# A nanobody against a FlgD/Vpr Ig-like domain

The nanobody covered a patch of β-strands and adjoining loops on its target, a FlgD/Vpr Ig-like domain-containing protein from a candidate division KSB1 bacterium. Nothing was measured: all structures and effects on binding were computed.

Target sequence: MRYQISEQGIVSLKIYNLLGQEVKLLLEKKQAPGVYSLKWNGMNNLGLSVPSGVYFLSIEVKNDKGVVFSQIKKMTLLR

Starting nanobody: QVQLAESGGGLVQAGGSLRLSCAASGRASRFMVMGWFRQAPGKERDFVAGIWVEFNYTYYADSVKGRFTITRDNYKNTLYLQMDSLKPEDTAVYYCKGVIIDSRTGEKYDVWGQGTLVTVSS

Computed backbone of the complex, before any changes:
């Protein structure tokens, strides 16, 4: 999964299921502007595999002023 | 604060149709997901249909696929559920749900409507 940060801040990457429930927190850390890659291995926060299907990646960047970037991408998990 | 209000419930004969509406109101709200749930007497509240708003991506419970259609009016901020080929088993209180992301804080929270009763007679 490829994402771009245009402003420095705390970056949060989360996977949601169809119901909008969090499946996985992939990353939450400070990142400088740039282009990044991350893989999701199809496991939830408990380390258990989830079913094949449609999932949603949430990308959020926060700084001292609050949320300065937010994007959601649709993705498909094939097993 | 965001509020959801359902309408369109009522009594209908089996094989008939109803259209439910869910109007969203309140402060600037950005729905990530909206959907319909139902609760029959003595049962748990079950998922019926949902939509990821940004993508217009719809999803249905197996029990209603091919009979129910979820849609959303982008201009009116209103969610609809078209229910066709209704069965007595569809009798329930139907609830509208929204999953909201606060655009300032990034907090995610759910909001529920108060429900509308649908009764399907045999």
């Amino acid at each position: 999964m490829r994402y771009q940060i245009s402003e420095q801040g705390i970056v949060s990457l989360k996977i949601y299921n169809l119901l909008g429930q969090e499946v996985k927190l992939l990353l939450e850390k400070k990142q400088a502007p740039g282009v990044y890659s991350l893989k999701w291995n199809g496991m939830n926060n408990l380390g258990l595999s989830v079913p094949s299907g449609v999932y949603f990646l949430s990308i959020e960047v926060k700084n001292d002023k609050g949320v300065v970037f937010s994007q959601i991408k649709k993705m498909t998990l094939l097993r | 604060q965001v509020q959801l209000a359902e309408s369109g419930g009522g009594l209908v004969q089996a094989g008939g149709s109803l259209r439910l509406s869910c109007a969203a109101s309140g402060r600037a709200s950005r729905f990530m997901v909206m959907g319909w749930f139902r609760q029959a007497p003595g049962k748990e509240r079950d998922f019926v249909a949902g939509i990821w708003v940004e993508f217009n991506y719809t999803y249905y419970a197996d029990s209603v696929k091919g009979r129910f259609t979820i849609t959303r009016d982008n201009y009116k901020n209103t969610l609809y559920l078209q229910m066709d080929s209704l069965k007595p088993e569809d009798t329930a209180v139907y609830y509208c749900k929204g999953v909201i992301i606060d655009s300032r804080t990034g907090e995610k929270y759910d909001v529920w409507g108060q429900g509308t009763l649908v009764t399907v007679s045999s």

Numbering is sequential along each chain and follows no antibody scheme. The target's strands presented Y16, F56 and I72 among polar residues such as S58, E60 and K74, while its loops supplied L18, L19 and G20. Every mutation was made in the binder, on the best design so far, called the template.

Mutant 1. V33Q/Y57L altered a CDR1 valine resting on target L19 and a CDR2 tyrosine lying against target L18, V54 and K74. The pair produced a large loss in predicted binding. No reliable placement of the binder emerged, so the cause remained unclear.

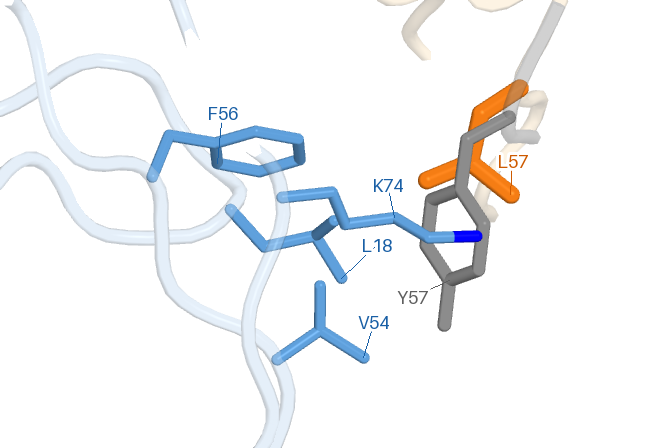
Y57L near target L18, V54, F56 and K74, with the old side chain gray, the new one orange and target residues blue. The close-ups each come from a single predicted structure, whose polar contacts are dashed; the discussion ignores those that don't recur across predictions.

Mutant 2. Y59I/T105Y replaced a CDR2 tyrosine touching target L18 and a CDR3 threonine whose backbone hydrogen-bonded to target K62. The complex was predicted to form less readily. Both contacts survived, while binder W52 gained target G20 and binder V33 lost target L19, shifts that did not clearly explain the decline.

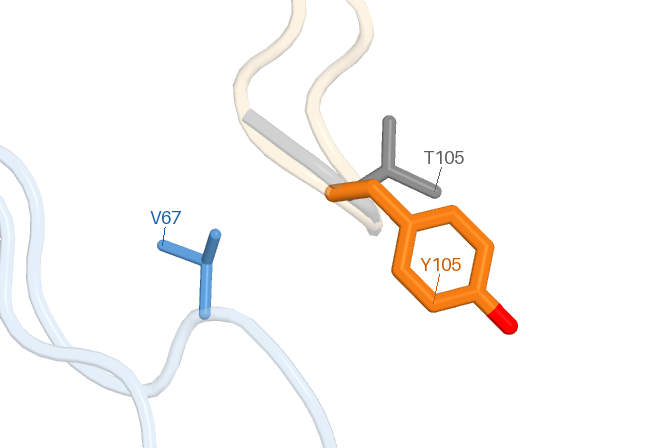
T105Y beside target V67.

Mutant 3. W52F/E54L/G106N changed a CDR2 tryptophan that lay against target Y16, L18, F56 and I72 and hydrogen-bonded to the L18 backbone. Binder E54 had grazed target I72, and G106 target E60 and V67. The mutant was expected to bind far more loosely. It could not be placed with confidence. Phenylalanine lacks the indole's breadth and NH donor, a plausible cause that was not isolated.

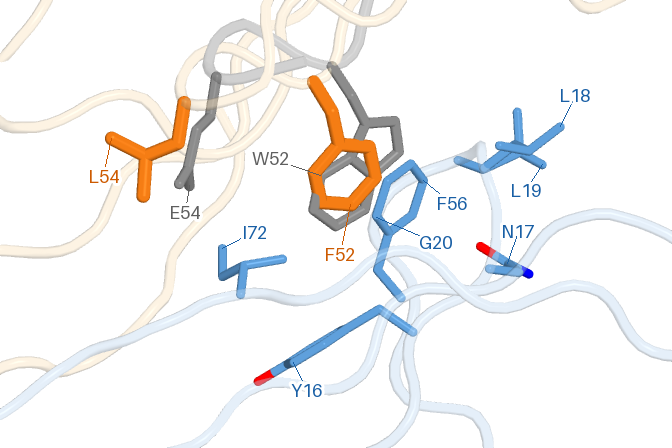
W52F/E54L with target Y16, L18, F56 and I72.

Mutant 4. S103R lengthened a CDR3 residue that only brushed target V67. Predicted affinity hardly moved. Arginine made the same faint contact, apparently finding no partner for its charge.

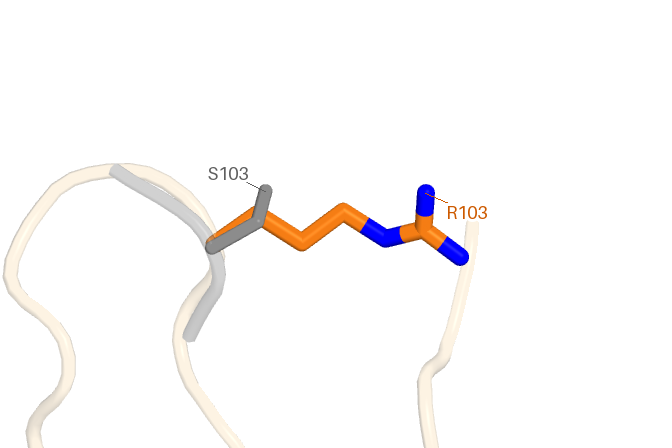
S103R, with no target residue close enough to draw.

Mutant 5. V99K replaced a CDR3 valine in marginal contact with target L19. Relative to the template, it raised predicted affinity. The lysine met target G20 and hydrogen-bonded to its backbone; binder K108 gained a salt bridge to target E60, and V33 lost target L19. A longer side chain with a donor at its tip probably suited the exposed loop backbone. This mutant became the template.

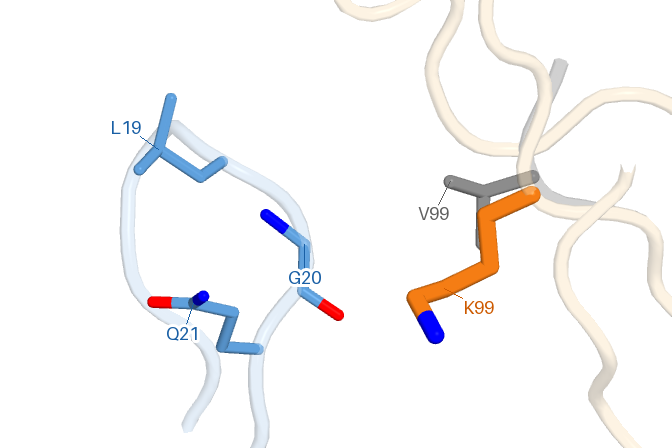
V99K beside target L19, G20 and Q21.

Mutant 6. S103R was made on the new template, where the serine still skimmed target V67. The mutant was expected to roughly equal the template in binding. Arginine again added no contact and was not retained.

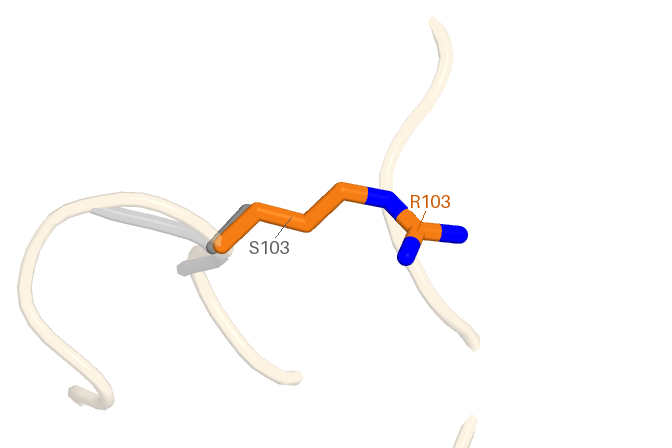
S103R, without any target residue in drawing range.

Mutant 7. W52M/T105I/G106I changed the tryptophan spanning target Y16, L18, F56 and I72, the threonine bonded to target K62, and the glycine near target E60 and V67. Together they produced a large loss in computed binding. Methionine kept only F56 and I72. Binder I106 reached K62, but the CDR3 backbone bonds to K62 and V67 disappeared. New contacts elsewhere, with target L19 and S58, apparently could not offset the disruption of both loops.

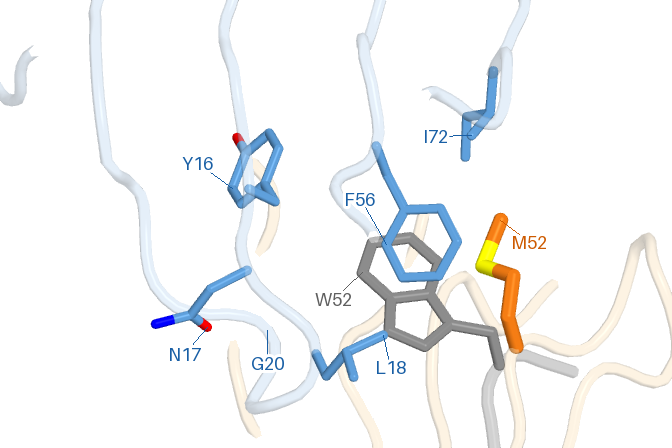
W52M with target Y16, L18, F56 and I72.

Mutant 8. E54L/F55W/T105I replaced the glutamate grazing target I72, a CDR2 phenylalanine set against target F56, I72, K73 and K74, and the threonine bonded to target K62. The modelled complex formed much less readily. The K62 bond persisted and leucine still grazed I72, but tryptophan lost I72, and binder M32 lost target G20. The larger ring may have fitted poorly, though it was not tested alone.

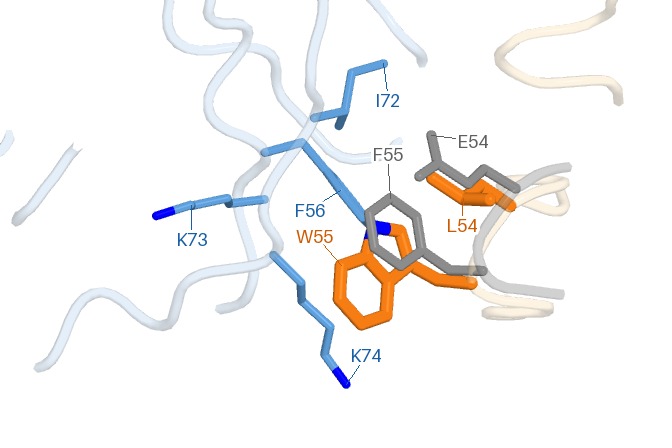
F55W/E54L with target F56, I72, K73 and K74.

Mutant 9. F55L/K108R/D110E altered the same phenylalanine, a CDR3 lysine touching target Y16 and paired with E60, and a CDR3 aspartate without a steady partner. The binder was predicted to bind tighter, and all three mutations were carried forward. Leucine retained target F56, I72 and K74, and binder Y57 gained F56. Arginine kept the salt bridge and hydrogen-bonded to target Y16 and S58, despite approaching the like charge of target K14; binder E110 stayed unengaged. The guanidinium's several donors offered a likely explanation, but credit could not be apportioned.

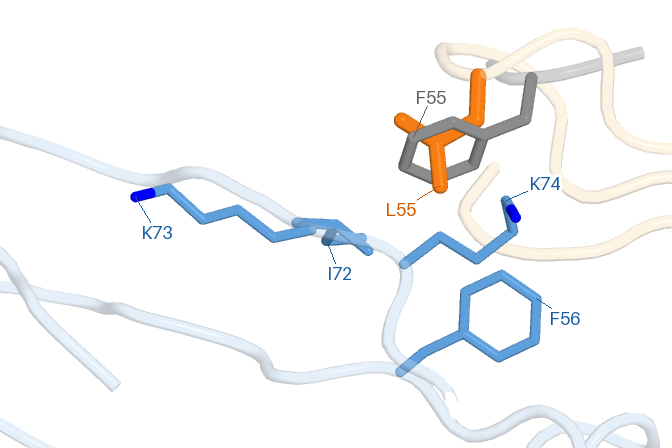
F55L with target F56, I72, K73 and K74.

Mutant 10. M32D/I101W/S103D changed a CDR1 methionine lying on target Y16, G20 and I72, and two CDR3 residues that brushed target I72 and V67, respectively. Predicted affinity moved sharply downward. D32 barely reached I72 and D103 remained peripheral, although W101 hydrogen-bonded to target E60 and met V67 and S70. Putting a carboxylate on a largely nonpolar patch may have outweighed those additions.

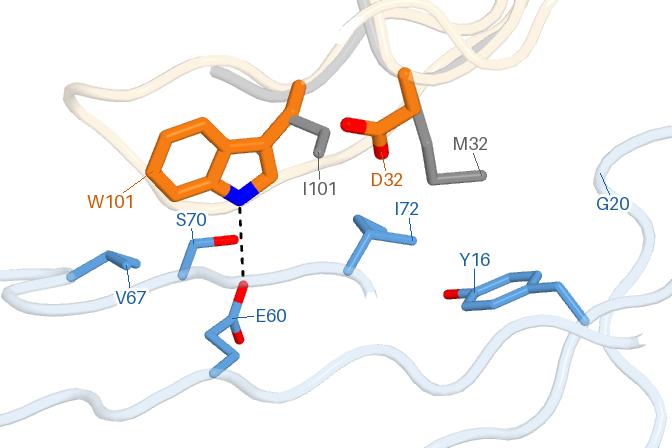
M32D/I101W with target Y16, E60, V67, S70 and I72.

Mutant 11. T58I/I101T/S103R replaced a CDR2 threonine with no lasting target contact and the residues skimming target I72 and V67. Computed affinity stayed near the template's level, and the set was not kept. Binder I58 remained free, T101 grazed target E60, and R103 still skimmed V67. Binder R108 settled against target Y16 and away from K14, without evident benefit.

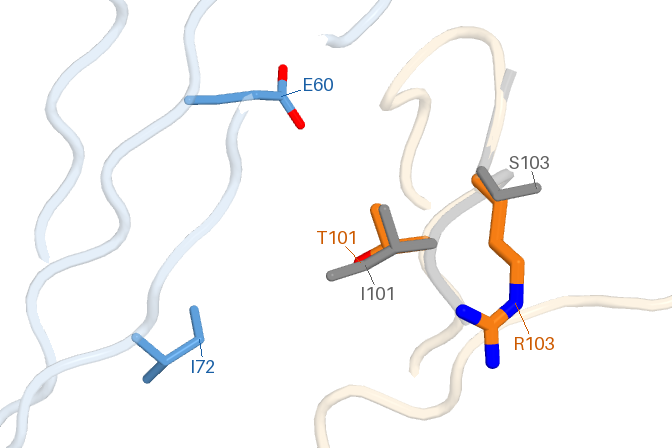
I101T/S103R with target E60 and I72.

Mutant 12. T58I alone changed that unengaged threonine. The mutant was expected to bind about as well as the template, which was retained. Isoleucine likewise found no partner, consistent with a position outside the interface.

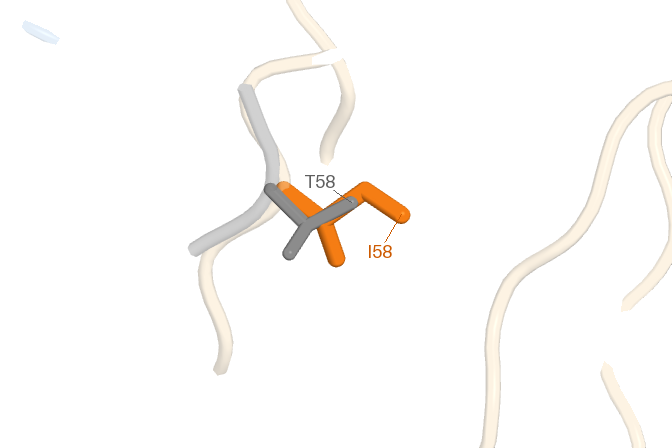
T58I, with no target residue near enough to show.

Mutant 13. R30T/L55W/I101V altered a CDR1 arginine hydrogen-bonded to target S70, the leucine on target F56, I72 and K74, and the isoleucine grazing I72. The combination produced a large loss in predicted binding. T30 and V101 had no steady contacts. Tryptophan added target K73, but binder M32, W52 and Y57 lost target Y16, L18 and F56, respectively. Bulk at position 55 may have displaced its neighbours, at a cost that gains elsewhere, including a salt bridge from binder E107 to target K62, did not repay.

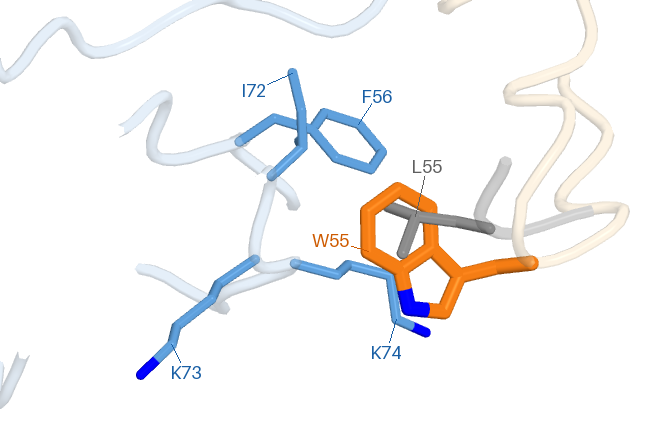
L55W with target F56, I72, K73 and K74.

Mutant 14. A28I/I101T replaced a CDR1 alanine lacking steady contact and the isoleucine at the edge of target I72. The complex was predicted to form more readily, and both mutations entered the template. I28 remained unengaged and T101 only brushed target E60. Elsewhere, binder E54 settled on I72 and hydrogen-bonded to its backbone, S103 paired backbone to backbone with target V67, and R108 left target K14, while R30 lost target S70. The benefit was probably indirect, and could not be assigned to I101T, which was also present in the neutral mutant 11.

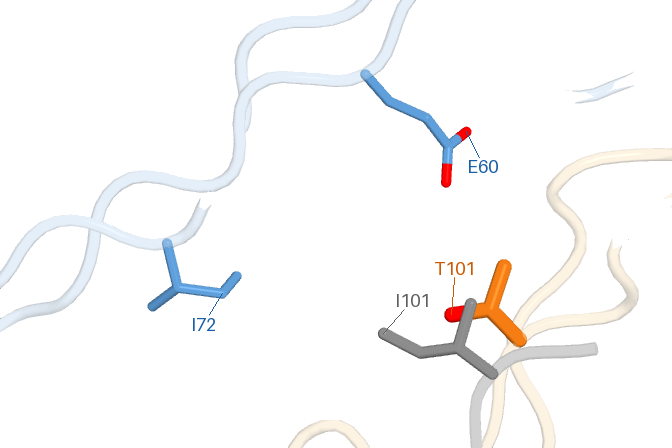
I101T with target E60 and I72.

Mutant 15. E54I/L55F changed the glutamate now against target Q71 and bonded to I72, and the leucine on target F56, I72 and K74. The binder was expected to hold far more loosely. Isoleucine made no steady contact; phenylalanine added target K73. Binder Y57 shifted from F56 to target L18, and S103 lost its bond to target V67. Since earlier templates had accommodated F55, loss of the glutamate was a plausible contributor.

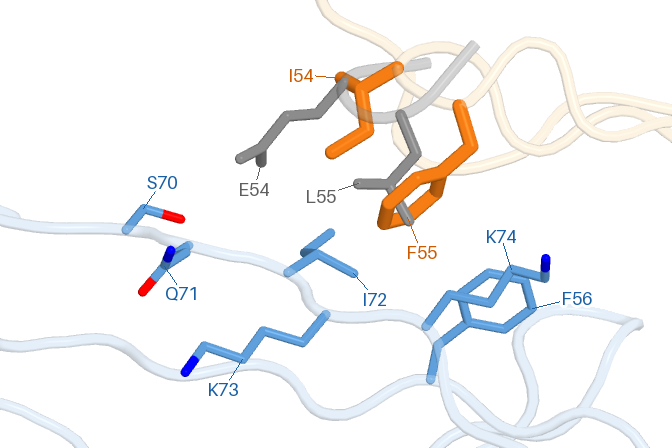
L55F/E54I with target F56, Q71, I72, K73 and K74.

Mutant 16. R108Y replaced the arginine that lay on target Y16, hydrogen-bonded to Y16 and S58, and paired with E60. Predicted affinity moved downward. Tyrosine only skimmed target Y16, S58 and I72, and binder S103 lost its bond to target V67. A neutral ring presumably could not reproduce the charged network.

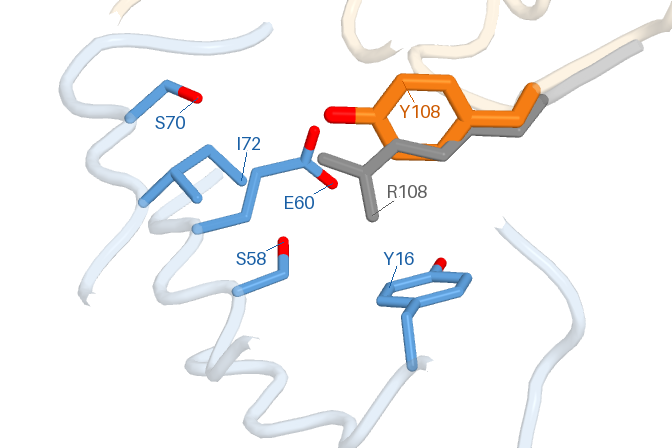
R108Y with target Y16, S58, E60 and I72.

Mutant 17. M32F/R108Y changed the same arginine together with the methionine on target Y16 and I72. Against the template, the pair greatly lowered predicted affinity. Phenylalanine kept both contacts, and tyrosine met Y16 and hydrogen-bonded to target S58, without a salt bridge. The larger decline than with R108Y alone suggested a further cost from F32, which its contacts did not explain.

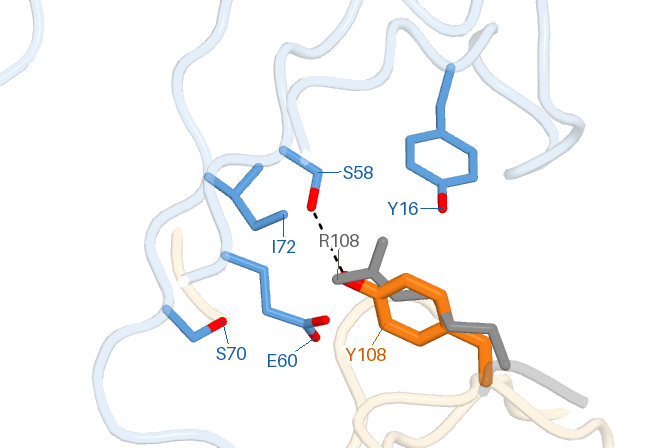
R108Y among target Y16, S58, E60, S70 and I72.

The best design was mutant 14, which carried A28I/F55L/V99K/I101T/K108R/D110E. Its interface was modelled with confidence, and its predicted binding far surpassed that of the starting nanobody.

Final nanobody: QVQLAESGGGLVQAGGSLRLSCAASGRISRFMVMGWFRQAPGKERDFVAGIWVELNYTYYADSVKGRFTITRDNYKNTLYLQMDSLKPEDTAVYYCKGKITDSRTGERYEVWGQGTLVTVSS

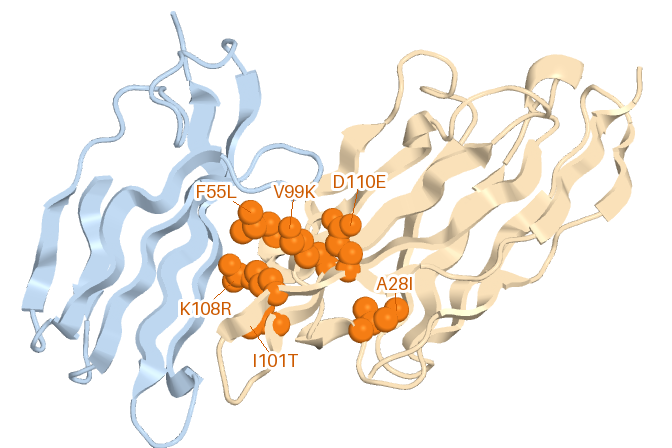
The final complex, with the target pale blue, the binder pale orange and side chains that differ from the start as orange spheres.

The predictions favored nonpolar cover for target Y16, F56 and I72, supplied by a flexible methionine at binder position 32, tryptophan at 52, a compact leucine at 55 and tyrosine at 57. Binder F47 and Y59 covered target L19 and L18. Around this core they favored hydrogen bonds to the target backbone: W52 and Y59 to L18, E54 to I72, and a long lysine at 99 to G20, the only gain traced to a single mutation. Position 108 was best served by a cation able to reach target Y16, S58 and E60, while the backbone at 103 and 105 engaged target V67 and K62.

The predictions disfavored tyrosine at 108 and, always within combined mutations, smaller residues at 52, aliphatic residues at 54, tryptophan at 55, and aspartate or phenylalanine at 32. T58I and S103R offered no predicted advantage.